The surface covered by this nanobody on basic phospholipase A2 BP-II, from Protobothrops flavoviridis, brings together the N-terminal helix, nearby helical turns and loops, and a long stretch near the C-terminus. The structures and binding outcomes described here were all computed, and none was measured.

Target sequence: SLVQLWKMIFQETGKEAAKNYGLYGCNCGVGRRGKPKDATDSCCYVHKCCYKKVTGCNPKMDSYSYSWKNKAIVCGEKNPPCLKQVCECDKAVAICLRENLGTYNKKYTIYPKPFCKKADTC

Starting nanobody: EVQLLESGGGEVQPGGSLRLSCAASGFPIFLYLMSWYRQAPGKQREWVSMIGLFDIAYYAESVKGRFTISRDNAKNTLYLQMSSLRAEDTAVYYCAKDDEDNFDYEDYDEHYVWGQGTLVTVKP

Co-folded model of the target and the binder:
Amino acid sequence: SLVQLWKMIFQETGKEAAKNYGLYGCNCGVGRRGKPKDATDSCCYVHKCCYKKVTGCNPKMDSYSYSWKNKAIVCGEKNPPCLKQVCECDKAVAICLRENLGTYNKKYTIYPKPFCKKADTC
Amino acid sequence: EVQLLESGGGEVQPGGSLRLSCAASGFPIFLYLMSWYRQAPGKQREWVSMIGLFDIAYYAESVKGRFTISRDNAKNTLYLQMSSLRAEDTAVYYCAKDDEDNFDYEDYDEHYVWGQGTLVTVKP
Repeated sequence: SLVQLWKMIFQETGKEAAKNYGLYGCNCGVGRRGKPKDATDSCCYVHKCCYKKVTGCNPKMDSYSYSWKNKAIVCGEKNPPCLKQVCECDKAVAICLRENLGTYNKKYTIYPKPFCKKADTC
Repeated sequence: EVQLLESGGGEVQPGGSLRLSCAASGFPIFLYLMSWYRQAPGKQREWVSMIGLFDIAYYAESVKGRFTISRDNAKNTLYLQMSSLRAEDTAVYYCAKDDEDNFDYEDYDEHYVWGQGTLVTVKP
């Protein structure tokens, strides 16, 4: 679920997801994909493409099982296949955002998404 | 079925205020990028404001400081509070929902779900 994604982002980055990533660039937060502004934005682009592959459940609303073990996100083995996919999408973006904190740009924190150019295909 | 229904338009004097509403059904508005657009007679539709996660909002330069976008998630309703209205604000105002699953667009607002619009007239 969206709440679990926000928690994963905080667990990996130490930053509140809504404030720091809720409207970042062309891809982070709600809205359609756009041409990424930077590496952080590219993480979110890939995450939206990851959700596109998911069928049979609602990534924003449906909750999966995961745990935080040894400072790592672990998706539960007993998740239905669709929710396992969602969990792995969310884990991947949280890690990607942490890996790209070094180039996070405050000028993109709240970006006017209607001005984004068309995204490439996934 | 996704539907958006705007209301609250009307005639107002310069410097006046109006509050527009957009009642949404068929989806929870707090999960989506919601926007206001407007179209003046003979002009192309232009973006006015958007609101995303945790009510984080952004505005076109022409309306900053005068317009406020908000929503009531319990009522599933989007609002636009307009103040210090000017003649150039005369337009049909539309609320819009982003279609997050549509990758094949030429303009960002292509394939948005639109309401019917509500007319705002600022008298000369």

Residues are numbered sequentially along each chain, without an antibody numbering scheme. Each variant made one swap in the best design so far, called the reference, and was compared with it.

## L33T in CDR1

Under L33T, the predicted affinity of the nanobody moved downward. Neither the starting design nor the variant could be placed reliably on the target, so no contacts explained why the smaller, more polar threonine fared worse. Leu33 stayed.

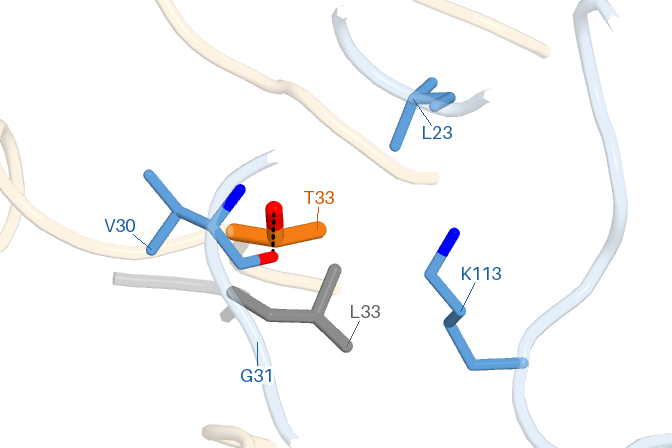
L33T beside target Leu23, Val30, Gly31 and Lys113, with the old side chain in gray, the new one in orange and target residues in blue. Each close-up shows one of several predicted models, with close polar atoms joined by dashes; only those that persist from model to model count as bonds in the text.

## F103D in CDR3

Following F103D, the modelled complex was far more stable. With phenylalanine the nanobody had lacked a convincing placement, whereas Asp103 lay against target Arg33 and formed salt bridges with both Arg33 and Lys52. A carboxylate presumably suited these basic neighbours much better than an uncharged ring. This variant became the reference.

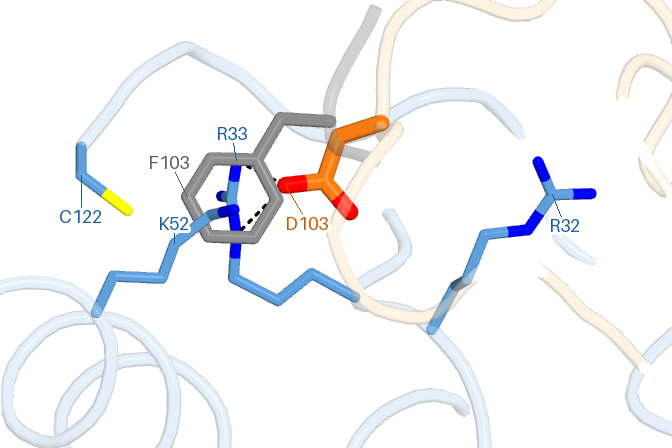
F103D with target Arg32, Arg33, Lys52 and Cys122.

## L31D in CDR1

L31D was predicted to impair binding severely. Leu31 had rested against target Lys60 and Met61, its backbone hydrogen bonded to Lys60, but with aspartate the complex no longer had a dependable arrangement. The nearby lysine apparently offered too little to repay the loss of nonpolar packing, and the leucine was kept.

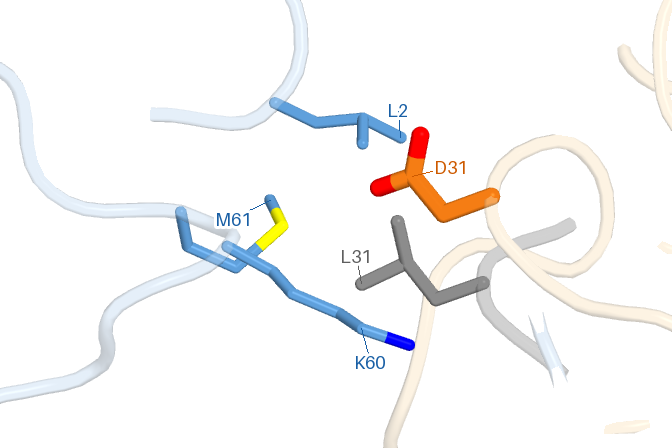
L31D with target Leu2, Lys60 and Met61.

## D103Q in CDR3

Judged against the reference, the D103Q variant's computed hold on the target was looser. Glutamine packed against target Arg32 and Arg33 and hydrogen bonded to the Arg33 backbone, but gave up the aspartate's salt bridges to Arg33 and Lys52. New contacts elsewhere, including a salt bridge from binder Asp98 to target Arg32, did not compensate, suggesting that the charge at position 103 mattered.

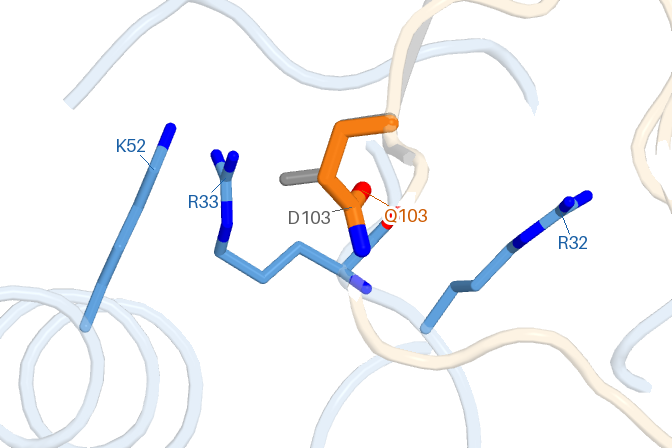
D103Q with target Arg32, Arg33 and Lys52.

## Y108E in CDR3

Variant Y108E, modelled against the target, showed a loss in affinity. Tyr108 had made hydrogen bonds with target Arg32 and lain against Arg32, Lys113 and Pro114. Glutamate found no lasting partner, and binder Asp104 lost its salt bridge to target Lys118. Even among basic residues, an acid seemed a poor substitute for a broad aromatic ring.

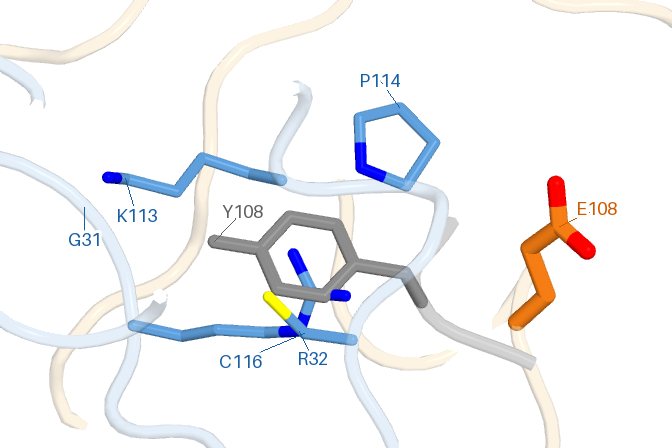
Y108E with target Arg32, Lys113, Pro114 and Cys116.

## D99Y in CDR3

The predicted interaction between the target and the D99Y variant suffered badly. Asp99 had only grazed target Arg32, yet with tyrosine the nanobody could not be positioned with confidence. So slight a contact did not explain the result, though the aspartate may have supported the shape or overall charge of CDR3.

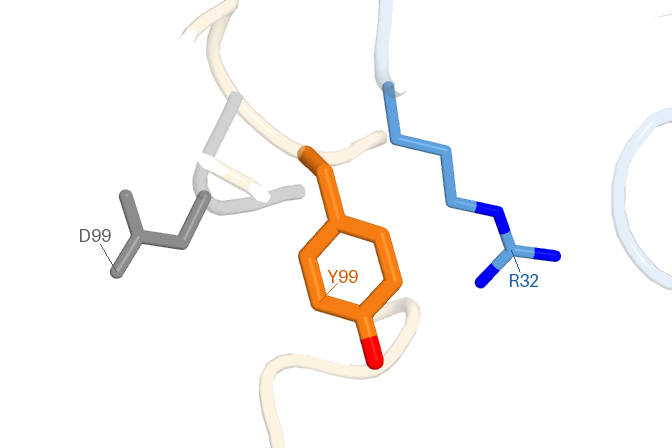
D99Y with target Arg32.

## I56L in CDR2

Under I56L, the computed affinity rose. Isoleucine had contacted target Leu23 and Ile110, while leucine sat against Gly22 and Leu23. These side chains are equal in size but branch differently, so the gain probably came from a better fit where glycine leaves the target backbone accessible. Leu56 joined Asp103 in the new reference.

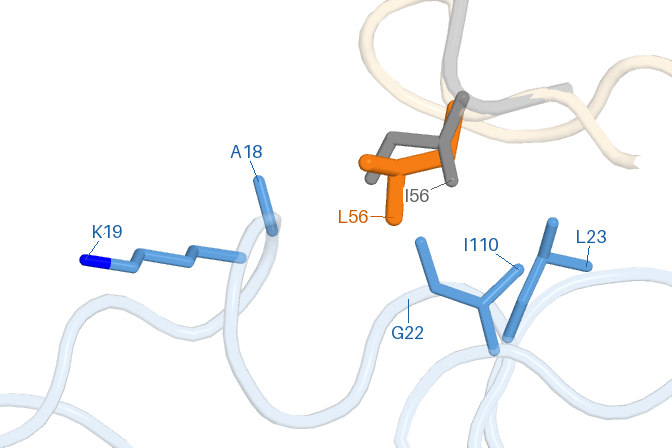
I56L with target Gly22, Leu23 and Ile110.

## M50W in CDR2

Following M50W, the complex was predicted to be much less stable. Met50 had fitted against target Leu23, Pro112 and Lys113, and tryptophan exchanged Pro112 for Pro114. Around it, binder Leu33, Trp47 and Leu56 lost their packing with target Lys113, Pro112 and Gly22, respectively. The rigid indole seemed to disturb a patch that had accommodated flexible methionine.

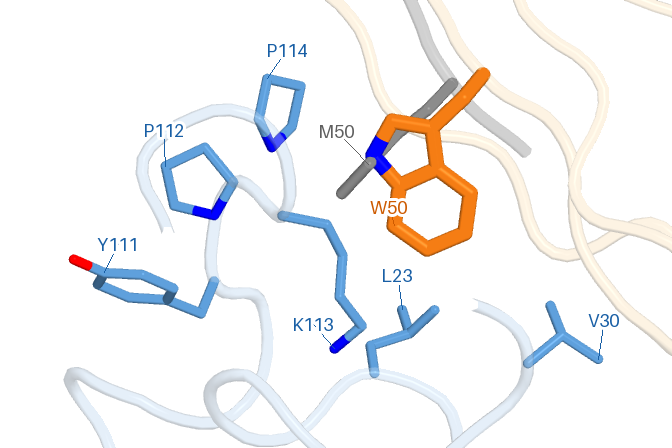
M50W with target Leu23, Pro112, Lys113 and Pro114.

## E110Y in CDR3

E110Y was expected to weaken binding greatly. Binder Glu110 had hydrogen bonded through its backbone to target Arg32, whereas tyrosine made no persistent contact. Binder Asn102 and Asp103 also lost hydrogen bonds to target Arg32 and Arg33, although binder Asp98 gained a salt bridge to Arg32. Since the original contact used the backbone, the swap may have acted through loop shape or net charge.

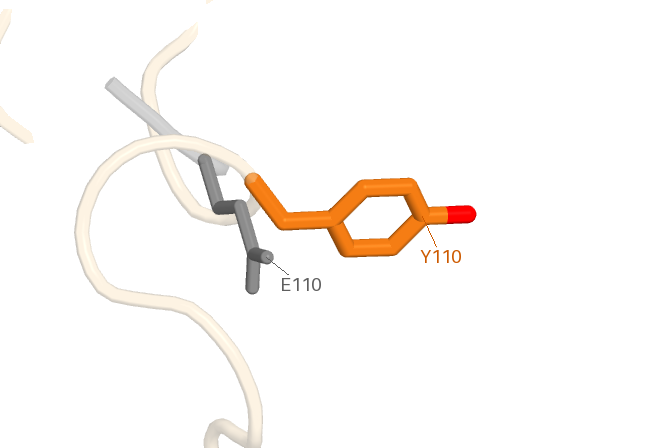
E110Y, with no target residue near enough to be drawn.

## D104S in CDR3

Compared with the reference, the D104S variant had a looser predicted grip. Asp104 had formed a salt bridge with target Lys118, and the short, neutral serine engaged nothing consistently. Neighbouring binder Tyr105 also came away from target Lys117, so the acid may have helped hold this part of CDR3 against the target's C-terminal stretch.

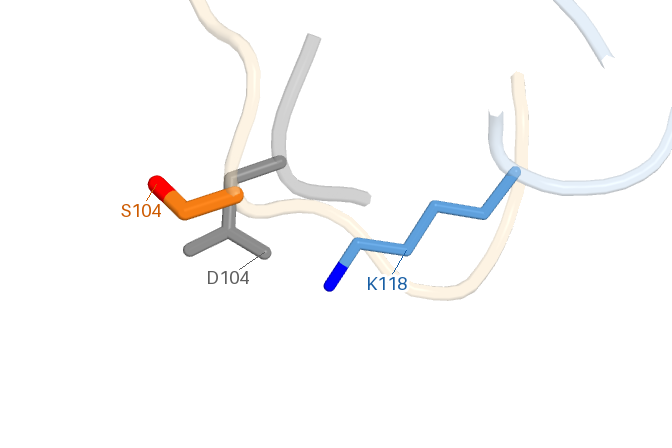
D104S with target Lys118.

## L56W in CDR2

Variant L56W showed a large loss in computed affinity. Tryptophan kept the leucine's contact with target Leu23 and reached Lys19 and Ile110, but left Gly22. Isoleucine had also missed Gly22, which suggested that this site rewarded the particular fit of leucine and had little use for extra bulk.

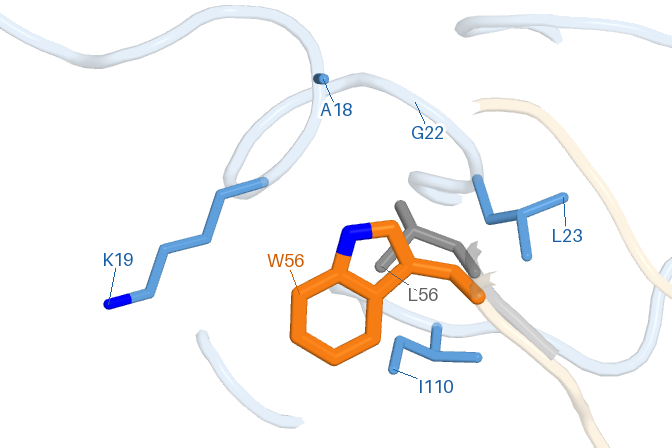
L56W with target Lys19, Gly22, Leu23 and Ile110.

## H111Y in CDR3

The modelled interaction between the target and the H111Y variant suffered. Binder His111 had scarcely reached target Arg32, while tyrosine packed against it and hydrogen bonded to it. However, binder Asn102 lost its hydrogen bond to that arginine, and binder Asp103 lost its packing and hydrogen bond with target Arg33. The local gain apparently cost more elsewhere in the loop.

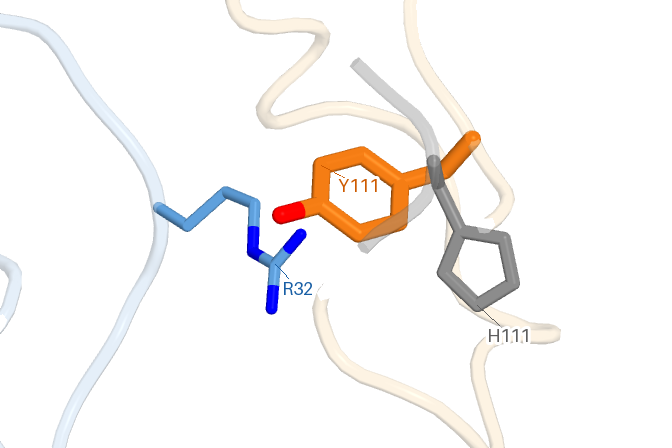
H111Y with target Arg32.

## Y108N in CDR3

Under Y108N, the predicted affinity fell steeply. Asparagine still offered target Arg32 a hydrogen bond, but the tyrosine's packing against Arg32, Lys113 and Pro114 was gone, as were hydrogen bonds from binder Asn102 and Asp103. Together with Y108E, this implied that a polar group alone could not do the work of the ring.

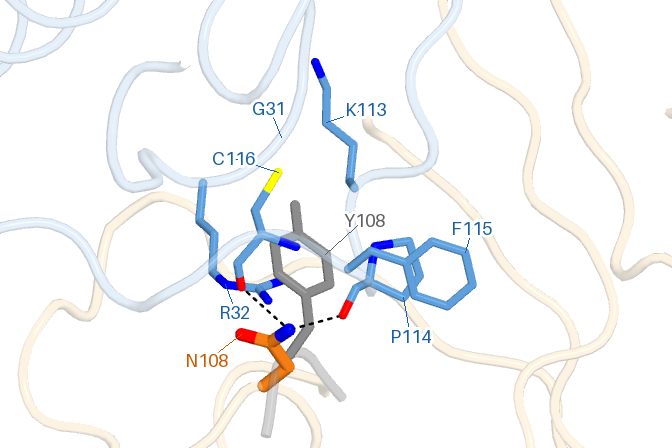
Y108N with target Arg32, Lys113, Pro114 and Phe115.

## L31E in CDR1

Following L31E, the computed complex was far less stable. Glutamate preserved the backbone hydrogen bond to target Lys60 but lost the leucine's packing against Lys60 and Met61, and it formed no salt bridge. Both acids had now fared badly here, consistent with a need for nonpolar contact with the methionine and the lysine's hydrocarbon stem.

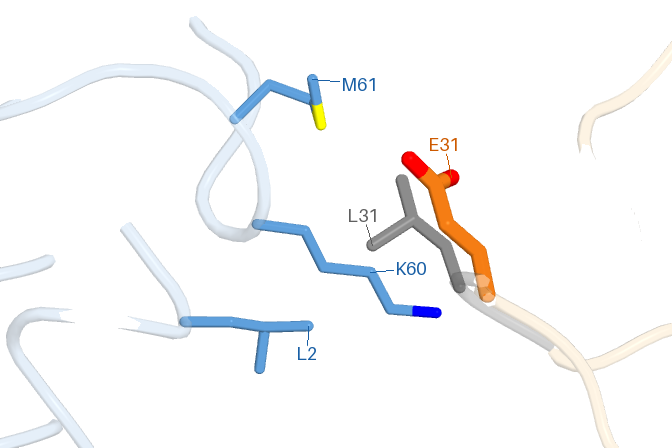
L31E with target Leu2, Lys60 and Met61.

## N102R in CDR3

N102R was predicted to impair binding heavily. The backbone of Asn102 had hydrogen bonded to target Arg32, whereas arginine merely brushed target Lys52. Binder Asp103, Asp104 and Tyr105 each lost a contact too, including the salt bridge to target Lys118. A long, positive side chain facing a basic surface plausibly displaced this run of the loop.

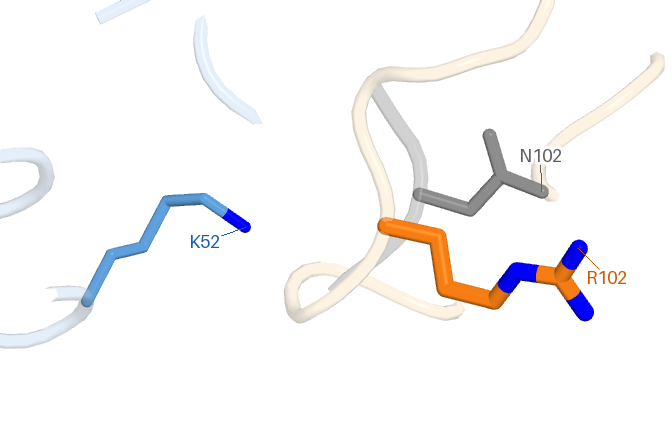
N102R with target Lys52.

## E106Q in CDR3

Set against the reference, the E106Q variant's modelled hold was weaker. The salt bridge from Glu106 to target Lys118 dwindled to a glancing contact, and binder Asp103 and Tyr105 lost contacts with target Arg33 and Lys117. Because glutamine nearly matches glutamate in shape, the missing charge was the likeliest cause.

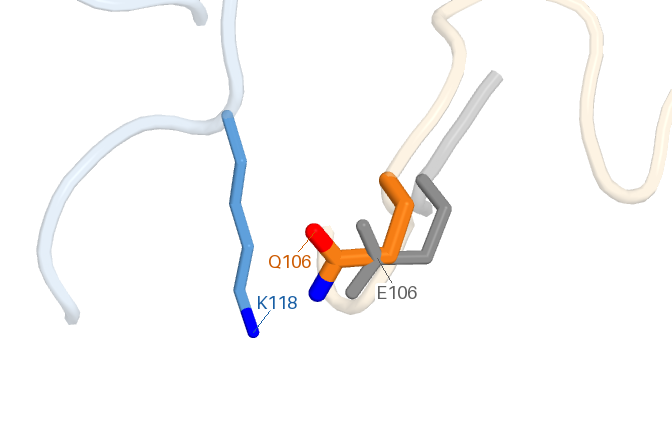
E106Q with target Lys118.

## E100D in CDR3

Variant E100D showed a large loss in predicted affinity. Aspartate retained the glutamate's salt bridge to target Lys60 and its packing against Gly31, but lost the hydrogen bond to the Gly31 backbone. Contacts from binder Asp103 and Tyr105 slipped as well. With the charge unchanged, the reach of glutamate's extra methylene appeared to matter.

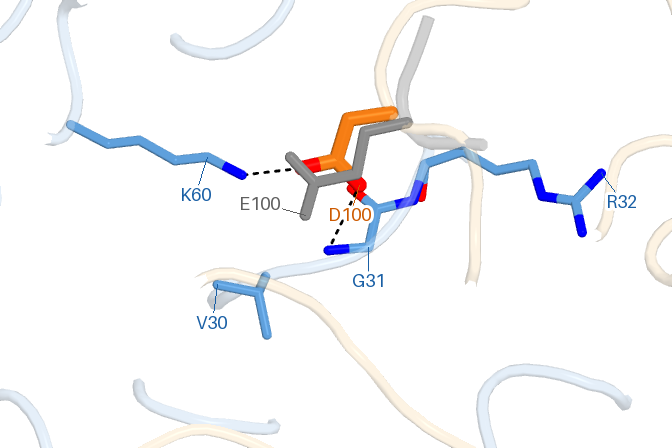
E100D with target Val30, Gly31, Arg32 and Lys60.

## Y58K in CDR2

The computed interaction between the target and the Y58K variant benefited. Lysine lay against target Ile110 and Pro112 just as tyrosine had, presumably using its hydrocarbon stem. Elsewhere, binder Asp99 gained a backbone hydrogen bond to target Arg32, and binder Tyr108 reached target Cys116. The local contacts did not explain the gain, which may have reflected a small resettling of the interface. Lys58 was carried forward.

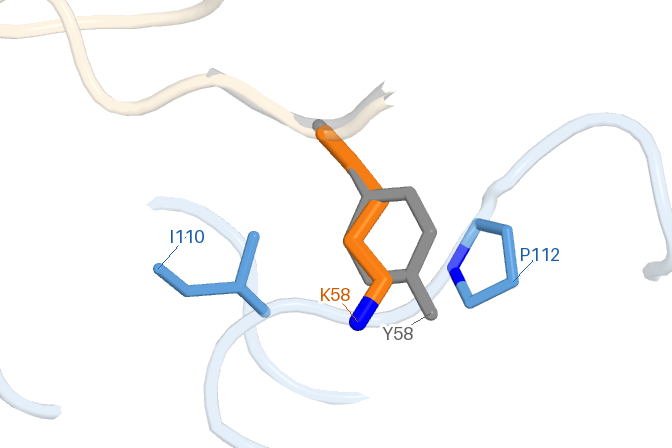
Y58K with target Ile110 and Pro112.

## What this target wants from a binder

The best design combined F103D, I56L and Y58K. Its predicted binding was far better than that of the start, although its interface was modelled with only moderate confidence.

Final nanobody: EVQLLESGGGEVQPGGSLRLSCAASGFPIFLYLMSWYRQAPGKQREWVSMIGLFDLAKYAESVKGRFTISRDNAKNTLYLQMSSLRAEDTAVYYCAKDDEDNDDYEDYDEHYVWGQGTLVTVKP

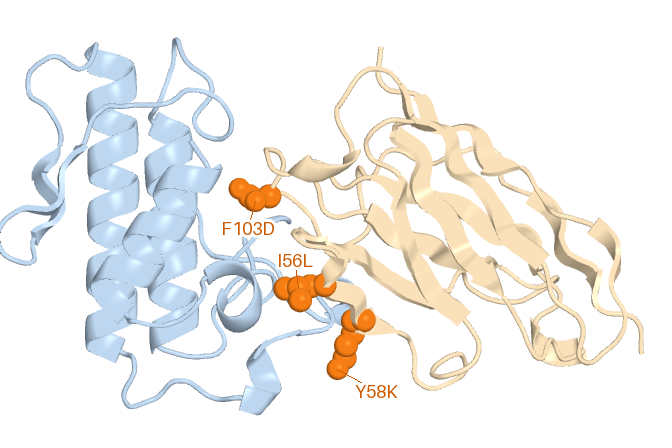
The whole final complex, with the target in pale blue, the binder in pale orange and the side chains changed by F103D, I56L and Y58K as orange spheres.

The predictions favored an acidic CDR3 with its charges facing particular basic residues: Asp103 at target Arg33 and Lys52, Glu106 at target Lys118, and a full-length glutamate at position 100 spanning target Gly31 and Lys60. Binder Asp104 was also preferred to serine, though its salt bridge was not seen in the final model. Target Arg32 was the hub of the loop's hydrogen bonds, and binder position 108 did best with tyrosine lying across that arginine and target Lys113 and Pro114.

Outside CDR3, the predictions favored nonpolar packing from side chains of moderate size: leucine at binder positions 31, 33 and 56, methionine at 50 and, apparently, the stem of lysine at 58. Binder Trp47 covered target Pro112, Pro114 and Phe115, while binder Leu53 and Phe54 met target Trp6, but these positions were never varied.

The changes to avoid, as far as the predictions went, were acids at binder positions 31 and 108, tryptophan at 50 or 56, arginine at 102, and neutralizing the CDR3 acids. Tyrosine at binder positions 99, 110 and 111 was also disfavored, so a side chain with little direct contact was not necessarily free to change.